# Antibody swaps against Spiroplasma glycine cleavage system protein H

A tyrosine on a β-strand is the landmark of this site on glycine cleavage system protein H from Spiroplasma. It offers an antibody Fv both an aromatic ring and hydrogen-bonding groups. All structures and binding effects described here are computed, and none is measured.

Target: MKKNANCLIIEKRDNIYIISPTPKLQDDMGMACYVKYNTENNIVNKNDLVLTVEASKAILHARTPLAGKVVEYNQKAIENPTLFNSKKSKDNWILKLTDVVEKDFLELEDN

Starting Fv: VH: QITLKESGPTLVKPTQTLTLTCTVSGFSLTEYGIHWIRQPPGKALEWLGVIIPNDDTAYNAAFMSRLTITKDNSKNQVVLTMNNMDPVDTATYYCARVERHKLVFDYWGQGTLVTVSS VL: DIQMTQSPSSLSASVGDRVTITCKASQDIDFFLAWYQQKPGKAPKLLIYDATNRYTGVPDRFSGSGYGTDFTFTISSLQPEDIATYFCQQNYSRPLTFGQGTKLEIK

Modelled complex:
């Protein structure tokens, strides 16, 4: 099940919520050059800044639409930021959350 | 050990094209983007544009019709070209490097003053 | 474009004084704010990044604070070598924009 919020795609797989850029966001930012993950803790709140990308067209600021516990960052994208330009969900994902309140996810806009 | 140095003409006539070269040392243009910033006498700094490691560019919309930034990785050179110069473009021109993890300018060239006058 | 407005435009203070300079952004820039020192005839030198973090080798007397739109730069005890122009810069969005600067002089 996929939802849209904050110009991001949120996909629930079992108890894991995967956050990825929308195609429009990828288009608007251009080619990614540098990335900075902006969370020092494993816990995020709604609308926390989680990622900043310096890209060719813009500086992108991604904010989580959901509170939860971060279980994984896309480490490969730190070394190769152009993964965020990929159309493949296995490459372009930003963040994986657990402990998300399912009601909050279900209230997001359908993809 | 990390240096940037701007070179080119110091006097340009109105309508002419300015070409400035930024020569870098101590780091690779394949890993760092280079920005151009100018400072008119007694005024605030103005961001002109950037060339990133993959050769993509972005320009300040106020200048983008007149600006081109190119580079040669093997020569450690970044070139700014600015068409149709006007006396209001008189400024000190800097190239600067972005610190990748902080997204701020950690190293600047010394700057070169370009005067545009008849 | 994000406009950066500094206050004051000039400032005169004595050695040992606490100096405070403010910078306002025309929109929310979170913490994406840097402070630079520029001495006459020289390129800017980075002092503070991410609003509050001192860059490597910057003395402890220099500090920054703020979040969102209102930012403050402080020199806790002014030294003779601190004569310079100080300015803020936002790196939240392009075009990158700079404050007009605060000229600091010693009495």
């Amino acid at each position: 099940m996929k939802k849209n919020a904050n110009c991001l795609i949120i996909e629930k797989r079992d108890n894991i919520y995967i956050i990825s850029p929308t195609p429009k966001l990828q288009d608007d930012m251009g080619m990614a050059c540098y990335v900075k993950y902006n969370t020092e803790n494993n816990i995020v709140n709604k609308n926390d800044l989680v990622l900043t990308v310096e890209a060719s067209k813009a500086i992108l600021h991604a904010r989580t639409p959901l509170a939860g516990k971060v279980v994984e960052y896309n480490q490969k994208a730190i070394e190769n930021p152009t993964l965020f330009n990929s159309k493949k969900s296995k490459d372009n994902w930003i963040l994986k959350l657990t402990d998300v309140v399912e009601k909050d996810f279900l209230e997001l806009e359908d993809n | 050990q990390i240096t940037l140095k701007e070179s080119g003409p110091t006097l340009v006539k109105p309508t002419q094209t300015l070409t400035l070269t930024c020569t870098v040392s101590g780091f690779s243009l394949t890993e760092y983007g280079i920005h151009w910033i100018r400072q008119p006498p007694g005024k605030a700094l103005e961001w002109l544009g950037v060339i990133i490691p993959n050769d993509d560019t972005a320009y300040n919309a106020a200048f983008m019709s007149r600006l081109t930034i190119t580079k040669d990785n093997s020569k450690n050179q970044v070139v700014l070209t600015m068409n149709n110069m006007d006396p209001v473009d008189t400024a000190t021109y800097y190239c600067a490097r972005v610190e990748r993890h902080k997204l701020v300018f950690d190293y600047w060239g010394q700057g070169t003053l370009v005067t545009v006058s008849s | 474009d994000i406009q950066m407005t500094q206050s004051p435009s000039s400032l005169s203070a004595s050695v040992g004084d606490r100096v405070t300079i403010t910078c306002k952004a025309s929109q929310d820039i979170d913490f994406f704010l840097a402070w630079y020192q520029q001495k006459p005839g020289k390129a800017p030198k980075l002092l503070i990044y991410d609003a509050t973090n001192r860059y490597t080798g910057v003395p402890d007397r220099f500090s920054g604070s703020g979040y969102g739109t209102d930012f403050t730069f402080t020199i806790s005890s002014l030294q003779p070598e601190d004569i310079a122009t100080y300015f803020c810069q936002q790196n939240y969005s392009r075009p990158l924009t700079f404050g007009q600067g605060t000229k600091l002089e010693i009495k």

Numbering runs sequentially along each chain, not by an antibody scheme. H: and L: mark the binder's heavy and light chains, and unprefixed residues belong to the target. Initially, heavy-chain loops surround the tyrosine, Y34, while the light chain forms salt bridges with K36, E54 and R63. Each candidate is compared with the parent sequence, the best design so far.

## Candidate 1: H:D56W/L:D50Q

H:D56 in CDR-H2 rests against S56, and L:D50 in CDR-L2 forms the salt bridge with K36. What these swaps produce is far weaker predicted binding, so the parent sequence stays.

No reliable bound arrangement emerges. Lost charge pairing or crowding by tryptophan could be responsible.

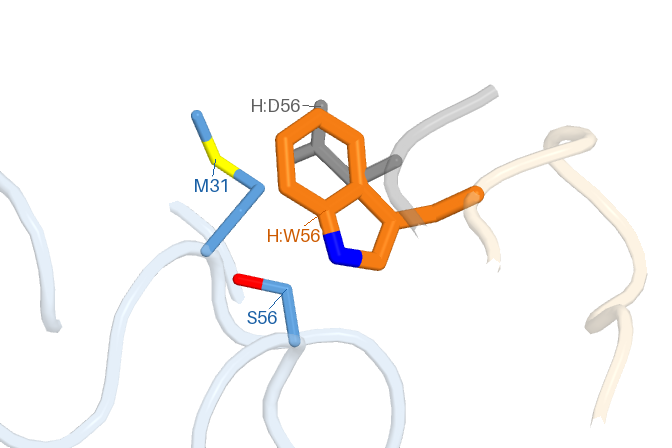
H:D56W beside M31 and S56, with the old side chain gray, the new one orange and target residues blue. These views use one predicted model apiece and draw its polar contacts as dashes; the discussion ignores those that don't recur across predictions.

## Candidate 2: H:A58N/H:R100K

H:A58 in CDR-H2 grazes S56, while H:R100 in CDR-H3 lies against Y34. This variant is predicted to be better able to bind, and it becomes the parent sequence.

Asparagine brushes both S56 and K57, and lysine keeps the Y34 contact. These modest differences do not reveal which swap helps.

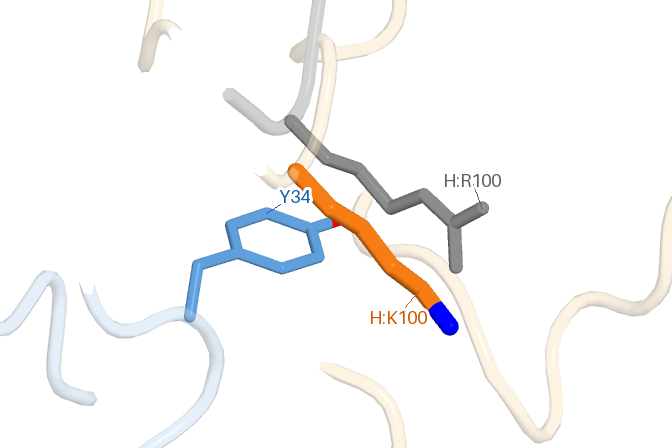
H:R100K beside target Y34.

## Candidate 3: H:G33F/H:L103R

H:G33 in CDR-H1 makes a backbone hydrogen bond to Y34, and H:L103 in CDR-H3 contacts Y34 and T52. Once both swaps are introduced, modelled binding is about the same, and neither is kept.

Phenylalanine meets C33, Y34 and E54 but lacks the hydrogen bond, while arginine only skims T52 and E54. Gains and losses may cancel.

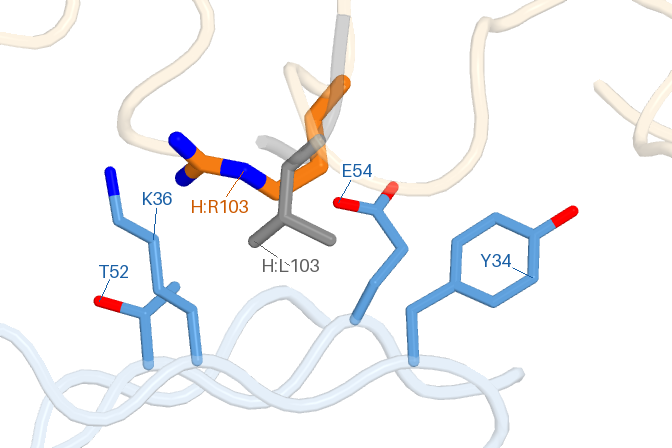
H:L103R among target Y34, K36, T52 and E54.

## Candidate 4: L:F32W/L:S93R

L:F32 in CDR-L1 covers L49, T52 and H61, while L:S93 in CDR-L3 just reaches I59. For this pair, the model expects binding to fall, so the parent sequence stands.

Tryptophan trades L49 for K36, and arginine remains marginal at I59. The larger ring may fit this patch poorly, though the two effects are not separated.

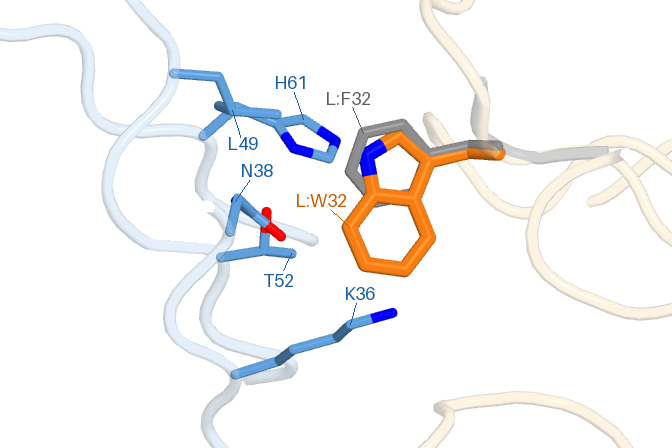
L:F32W near target K36, L49, T52 and H61.

## Candidate 5: H:N58D/H:V98K

H:N58 lightly touches S56 and K57, and H:V98 in CDR-H3 sits against Y34. By the prediction, these swaps probably impair binding, and both are dropped.

Aspartate stays peripheral, while lysine leaves Y34 for a salt bridge with E54. That pairing may not repay the cost of taking a charge out of water.

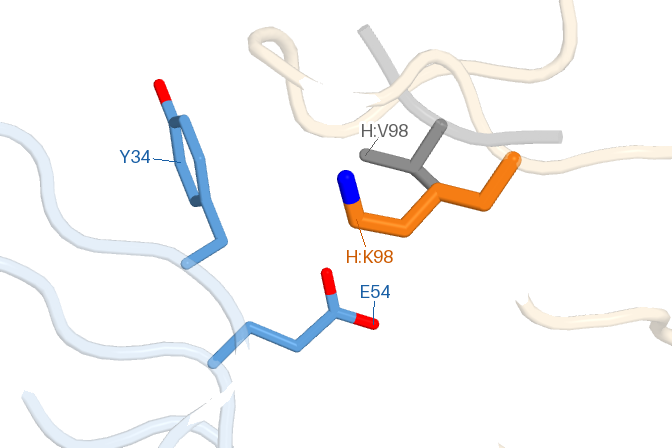
H:V98K with target Y34 and E54.

## Candidate 6: H:V98D

Here H:V98, Y34's nonpolar neighbor, changes alone. H:V98D: a far worse binder in the model, and the valine stays.

The complex cannot be placed with confidence, so there are no new contacts to inspect. A carboxylate would plausibly suit the ring poorly and repel nearby E54.

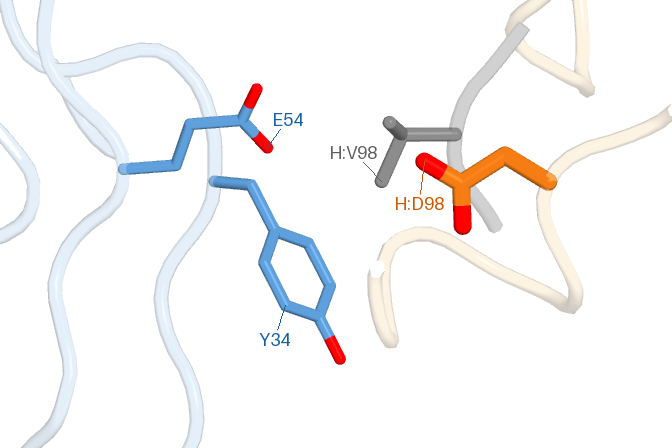
H:V98D with target Y34 and E54.

## Candidate 7: L:F32I

Isoleucine replaces the L:F32 ring that spans L49, T52 and H61. What this produces is essentially unaltered predicted binding, and the swap is not retained.

Isoleucine holds only L49, which L:D30 now also contacts. An aromatic ring seems dispensable here, perhaps provided that nonpolar contact with L49 survives.

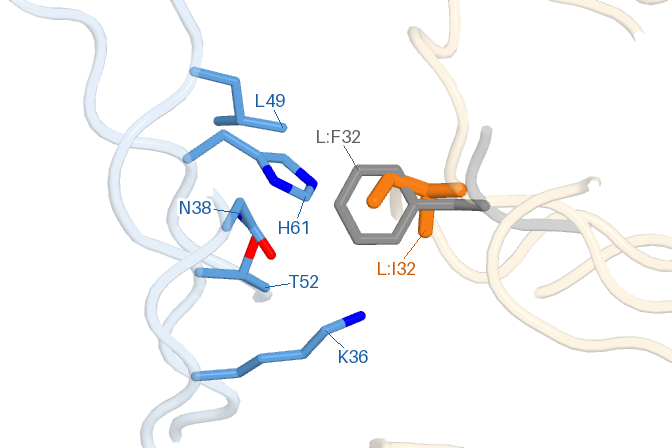
L:F32I near target L49, T52 and H61.

## Candidate 8: H:E31S/L:F31P

In the current parent sequence, H:E31 in CDR-H1 grazes Y34, and L:F31 in CDR-L1 leans on L49. The variant is expected to be about as able to bind, so neither swap carries forward.

Serine makes a backbone hydrogen bond to Y34, proline has no lasting target contact, and L:F32 loses T52. The new bond may offset the lost packing.

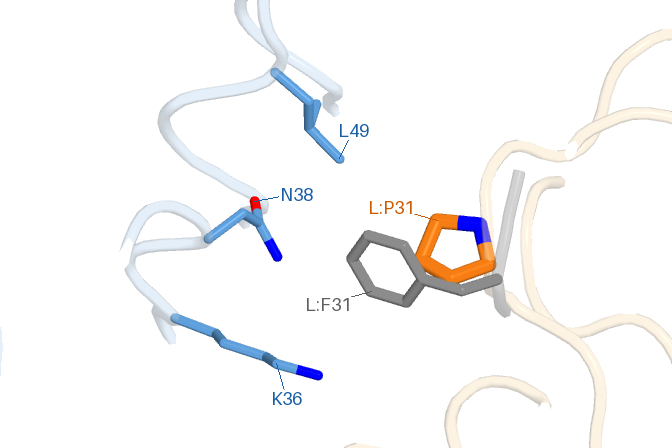
L:F31P near target K36, N38 and L49.

## Candidate 9: H:H101E/L:F32Q

H:H101 in CDR-H3 skims K36, while L:F32 lies across L49, T52 and H61. With these swaps introduced, the Fv becomes a weaker binder in the model, and both are set aside.

Glutamate forms no salt bridge with K36 and still only brushes it. Glutamine hydrogen-bonds to T52 but gives up the ring's packing, possibly a poor exchange.

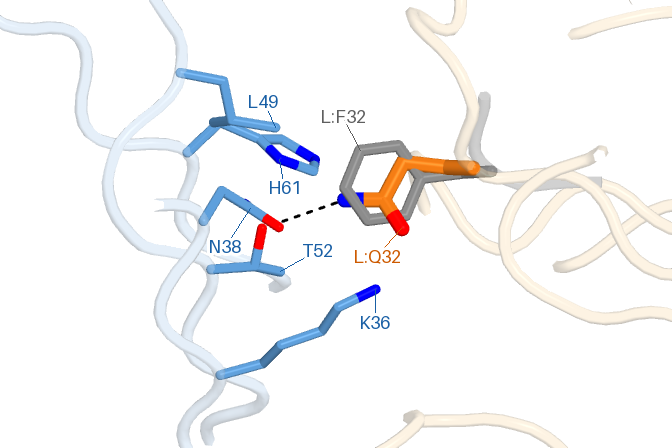
L:F32Q near target L49, T52 and H61.

## Candidate 10: H:K100M

H:K100 lies alongside Y34. For H:K100M, the model expects binding to fall, so lysine remains.

Methionine preserves that contact and adds a backbone hydrogen bond to Y34, so the contacts do not explain the decline. The positive charge may matter.

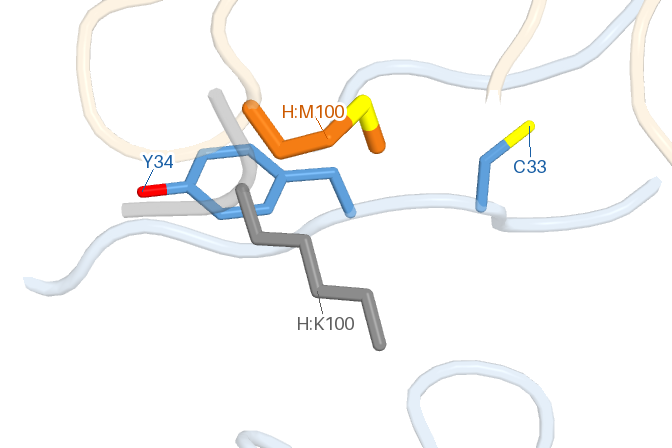
H:K100M beside target C33 and Y34.

## Candidate 11: H:V98L/L:S93R

H:V98 contacts Y34, and L:S93 sits at the fringe of I59. The calculation suggests that this pair probably improves binding, and both swaps enter the parent sequence.

Leucine reaches E54 as well as Y34, while arginine still only grazes I59. Fuller packing by leucine is a reasonable explanation, although neither swap is tested alone.

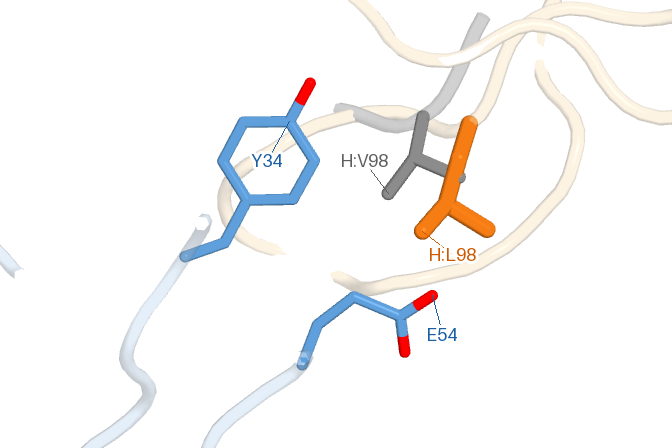
H:V98L with target Y34 and E54.

## Candidate 12: H:K100L

In the new parent sequence, H:K100 still rests on Y34. H:K100L: a worse predicted binder, and the swap is discarded.

Leucine also rests on Y34, so contacts again offer little explanation. Like methionine, it is uncharged, which strengthens the inference that lysine's charged tip contributes.

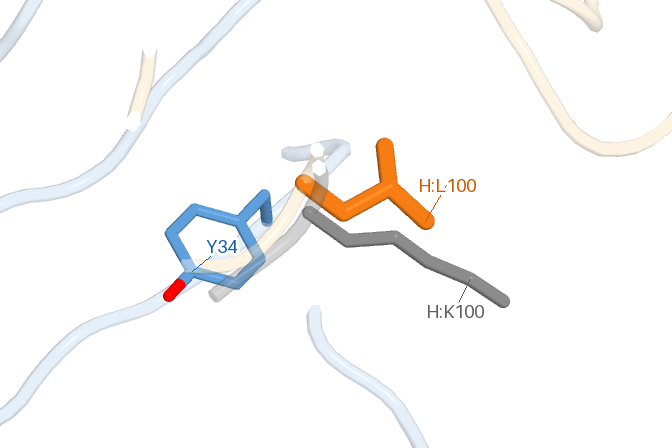
H:K100L beside target Y34.

## Candidate 13: H:G33I

H:G33 has no side chain and engages Y34 through a backbone hydrogen bond. The H:G33I variant is predicted to be far better able to bind, and it becomes the parent sequence.

Isoleucine keeps the bond and nestles against C33 and Y34. Elsewhere, H:N58 settles onto K57, H:L98 gains a backbone hydrogen bond to Y34, and L:R94 contacts A58. Isoleucine probably fills empty space while preserving backbone geometry, whereas phenylalanine in candidate 3 lacks the bond.

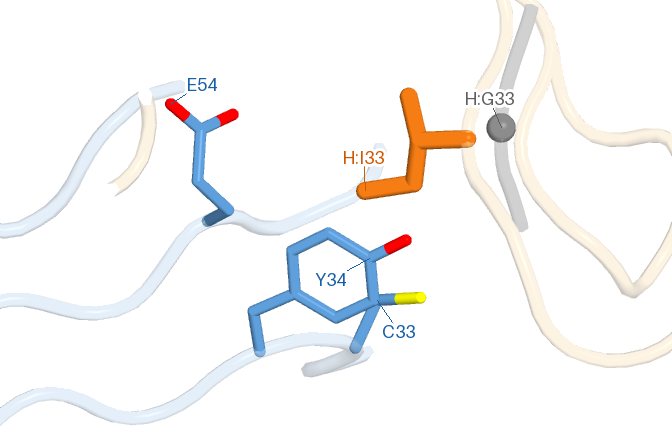
H:G33I among target C33, Y34 and E54.

## Candidate 14: H:L103M/L:F31Q

H:L103 now contacts Y34, K36, T52 and E54, while L:F31 covers N38 and L49. Once these swaps are made, computed binding is neither clearly tighter nor weaker, and the parent sequence stays.

Methionine keeps leucine's partners and adds V35, while glutamine only brushes N38 and L49. Both positions may be tolerant, or the effects may balance.

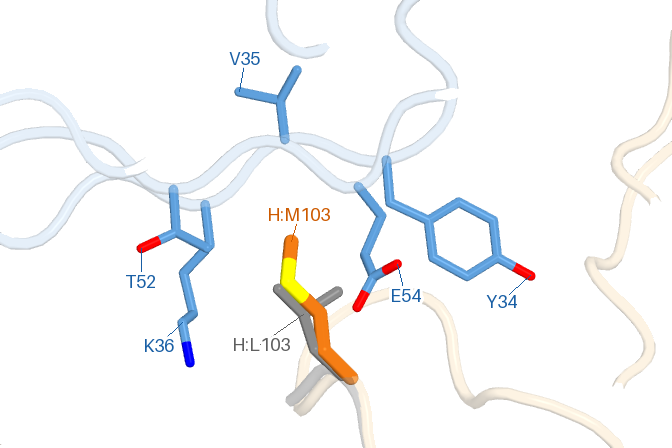
H:L103M among target Y34, V35, K36, T52 and E54.

## Candidate 15: H:L98K

H:L98 presses against Y34 and E54 and makes a backbone hydrogen bond to Y34. For H:L98K, the model expects binding to fall, so leucine is retained.

Lysine touches both residues and forms a salt bridge with E54, but loses the backbone bond. H:I33 loses its hold on Y34, and H:P53 leaves C33. New hydrogen bonds from H:D56 to S56 and from H:H101 to Y34 apparently do not compensate. Accommodating lysine seems to disturb the surrounding fit.

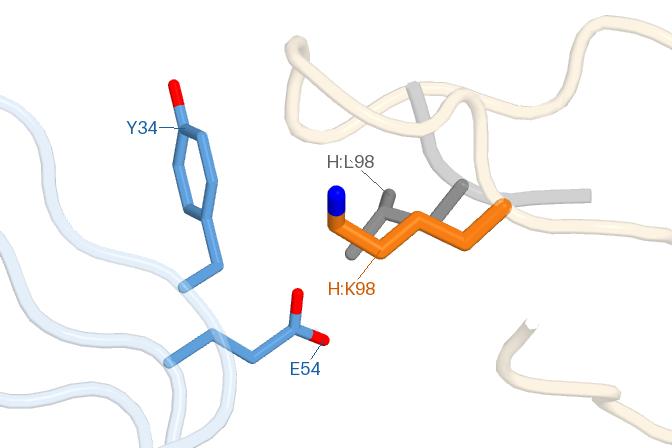
H:L98K with target Y34 and E54.

## The resulting design: H:G33I/H:A58N/H:V98L/H:R100K/L:S93R

Candidate 13 is the best overall, with a confidently modelled interface and far better predicted binding than the starting Fv.

Final Fv: VH: QITLKESGPTLVKPTQTLTLTCTVSGFSLTEYIIHWIRQPPGKALEWLGVIIPNDDTNYNAAFMSRLTITKDNSKNQVVLTMNNMDPVDTATYYCARLEKHKLVFDYWGQGTLVTVSS VL: DIQMTQSPSSLSASVGDRVTITCKASQDIDFFLAWYQQKPGKAPKLLIYDATNRYTGVPDRFSGSGYGTDFTFTISSLQPEDIATYFCQQNYRRPLTFGQGTKLEIK

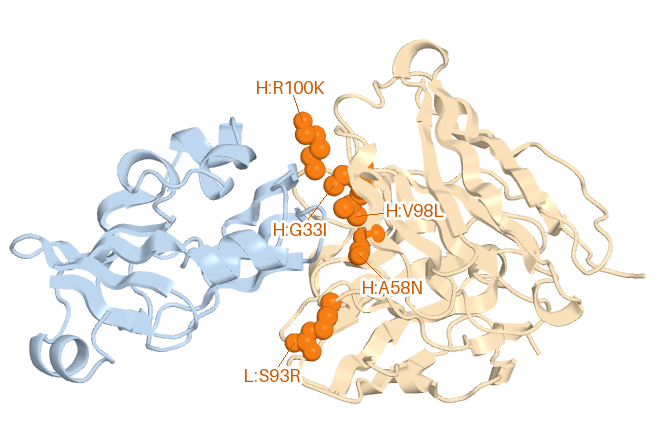
The whole final complex, with the target pale blue, the binder pale orange and side chains that differ from the start as orange spheres.

## What this target wants

The predictions favor a snug enclosure of Y34: isoleucine at H:33 and a nonpolar residue such as leucine at H:98, both keeping their backbone hydrogen bonds. At H:100 they prefer lysine to methionine or leucine. Leucine at H:103 completes the enclosure, and methionine may serve too. At L:32, either phenylalanine or isoleucine suits L49.

Around this core, H:I52, H:P53, H:D56 and H:N58 line C33, S56 and K57, while L:F31 covers N38 and L49 and L:Y92 engages H61. Salt bridges join L:D30 to R63, L:D50 to K36 and L:R94 to E54. None of these surrounding residues is tested alone.

The predictions disfavor either charge at H:98, even when lysine gains a salt bridge. Paired swaps also suggest, less firmly, avoiding tryptophan or glutamine at L:32, and avoiding bulk at H:56 combined with loss of the L:D50 charge.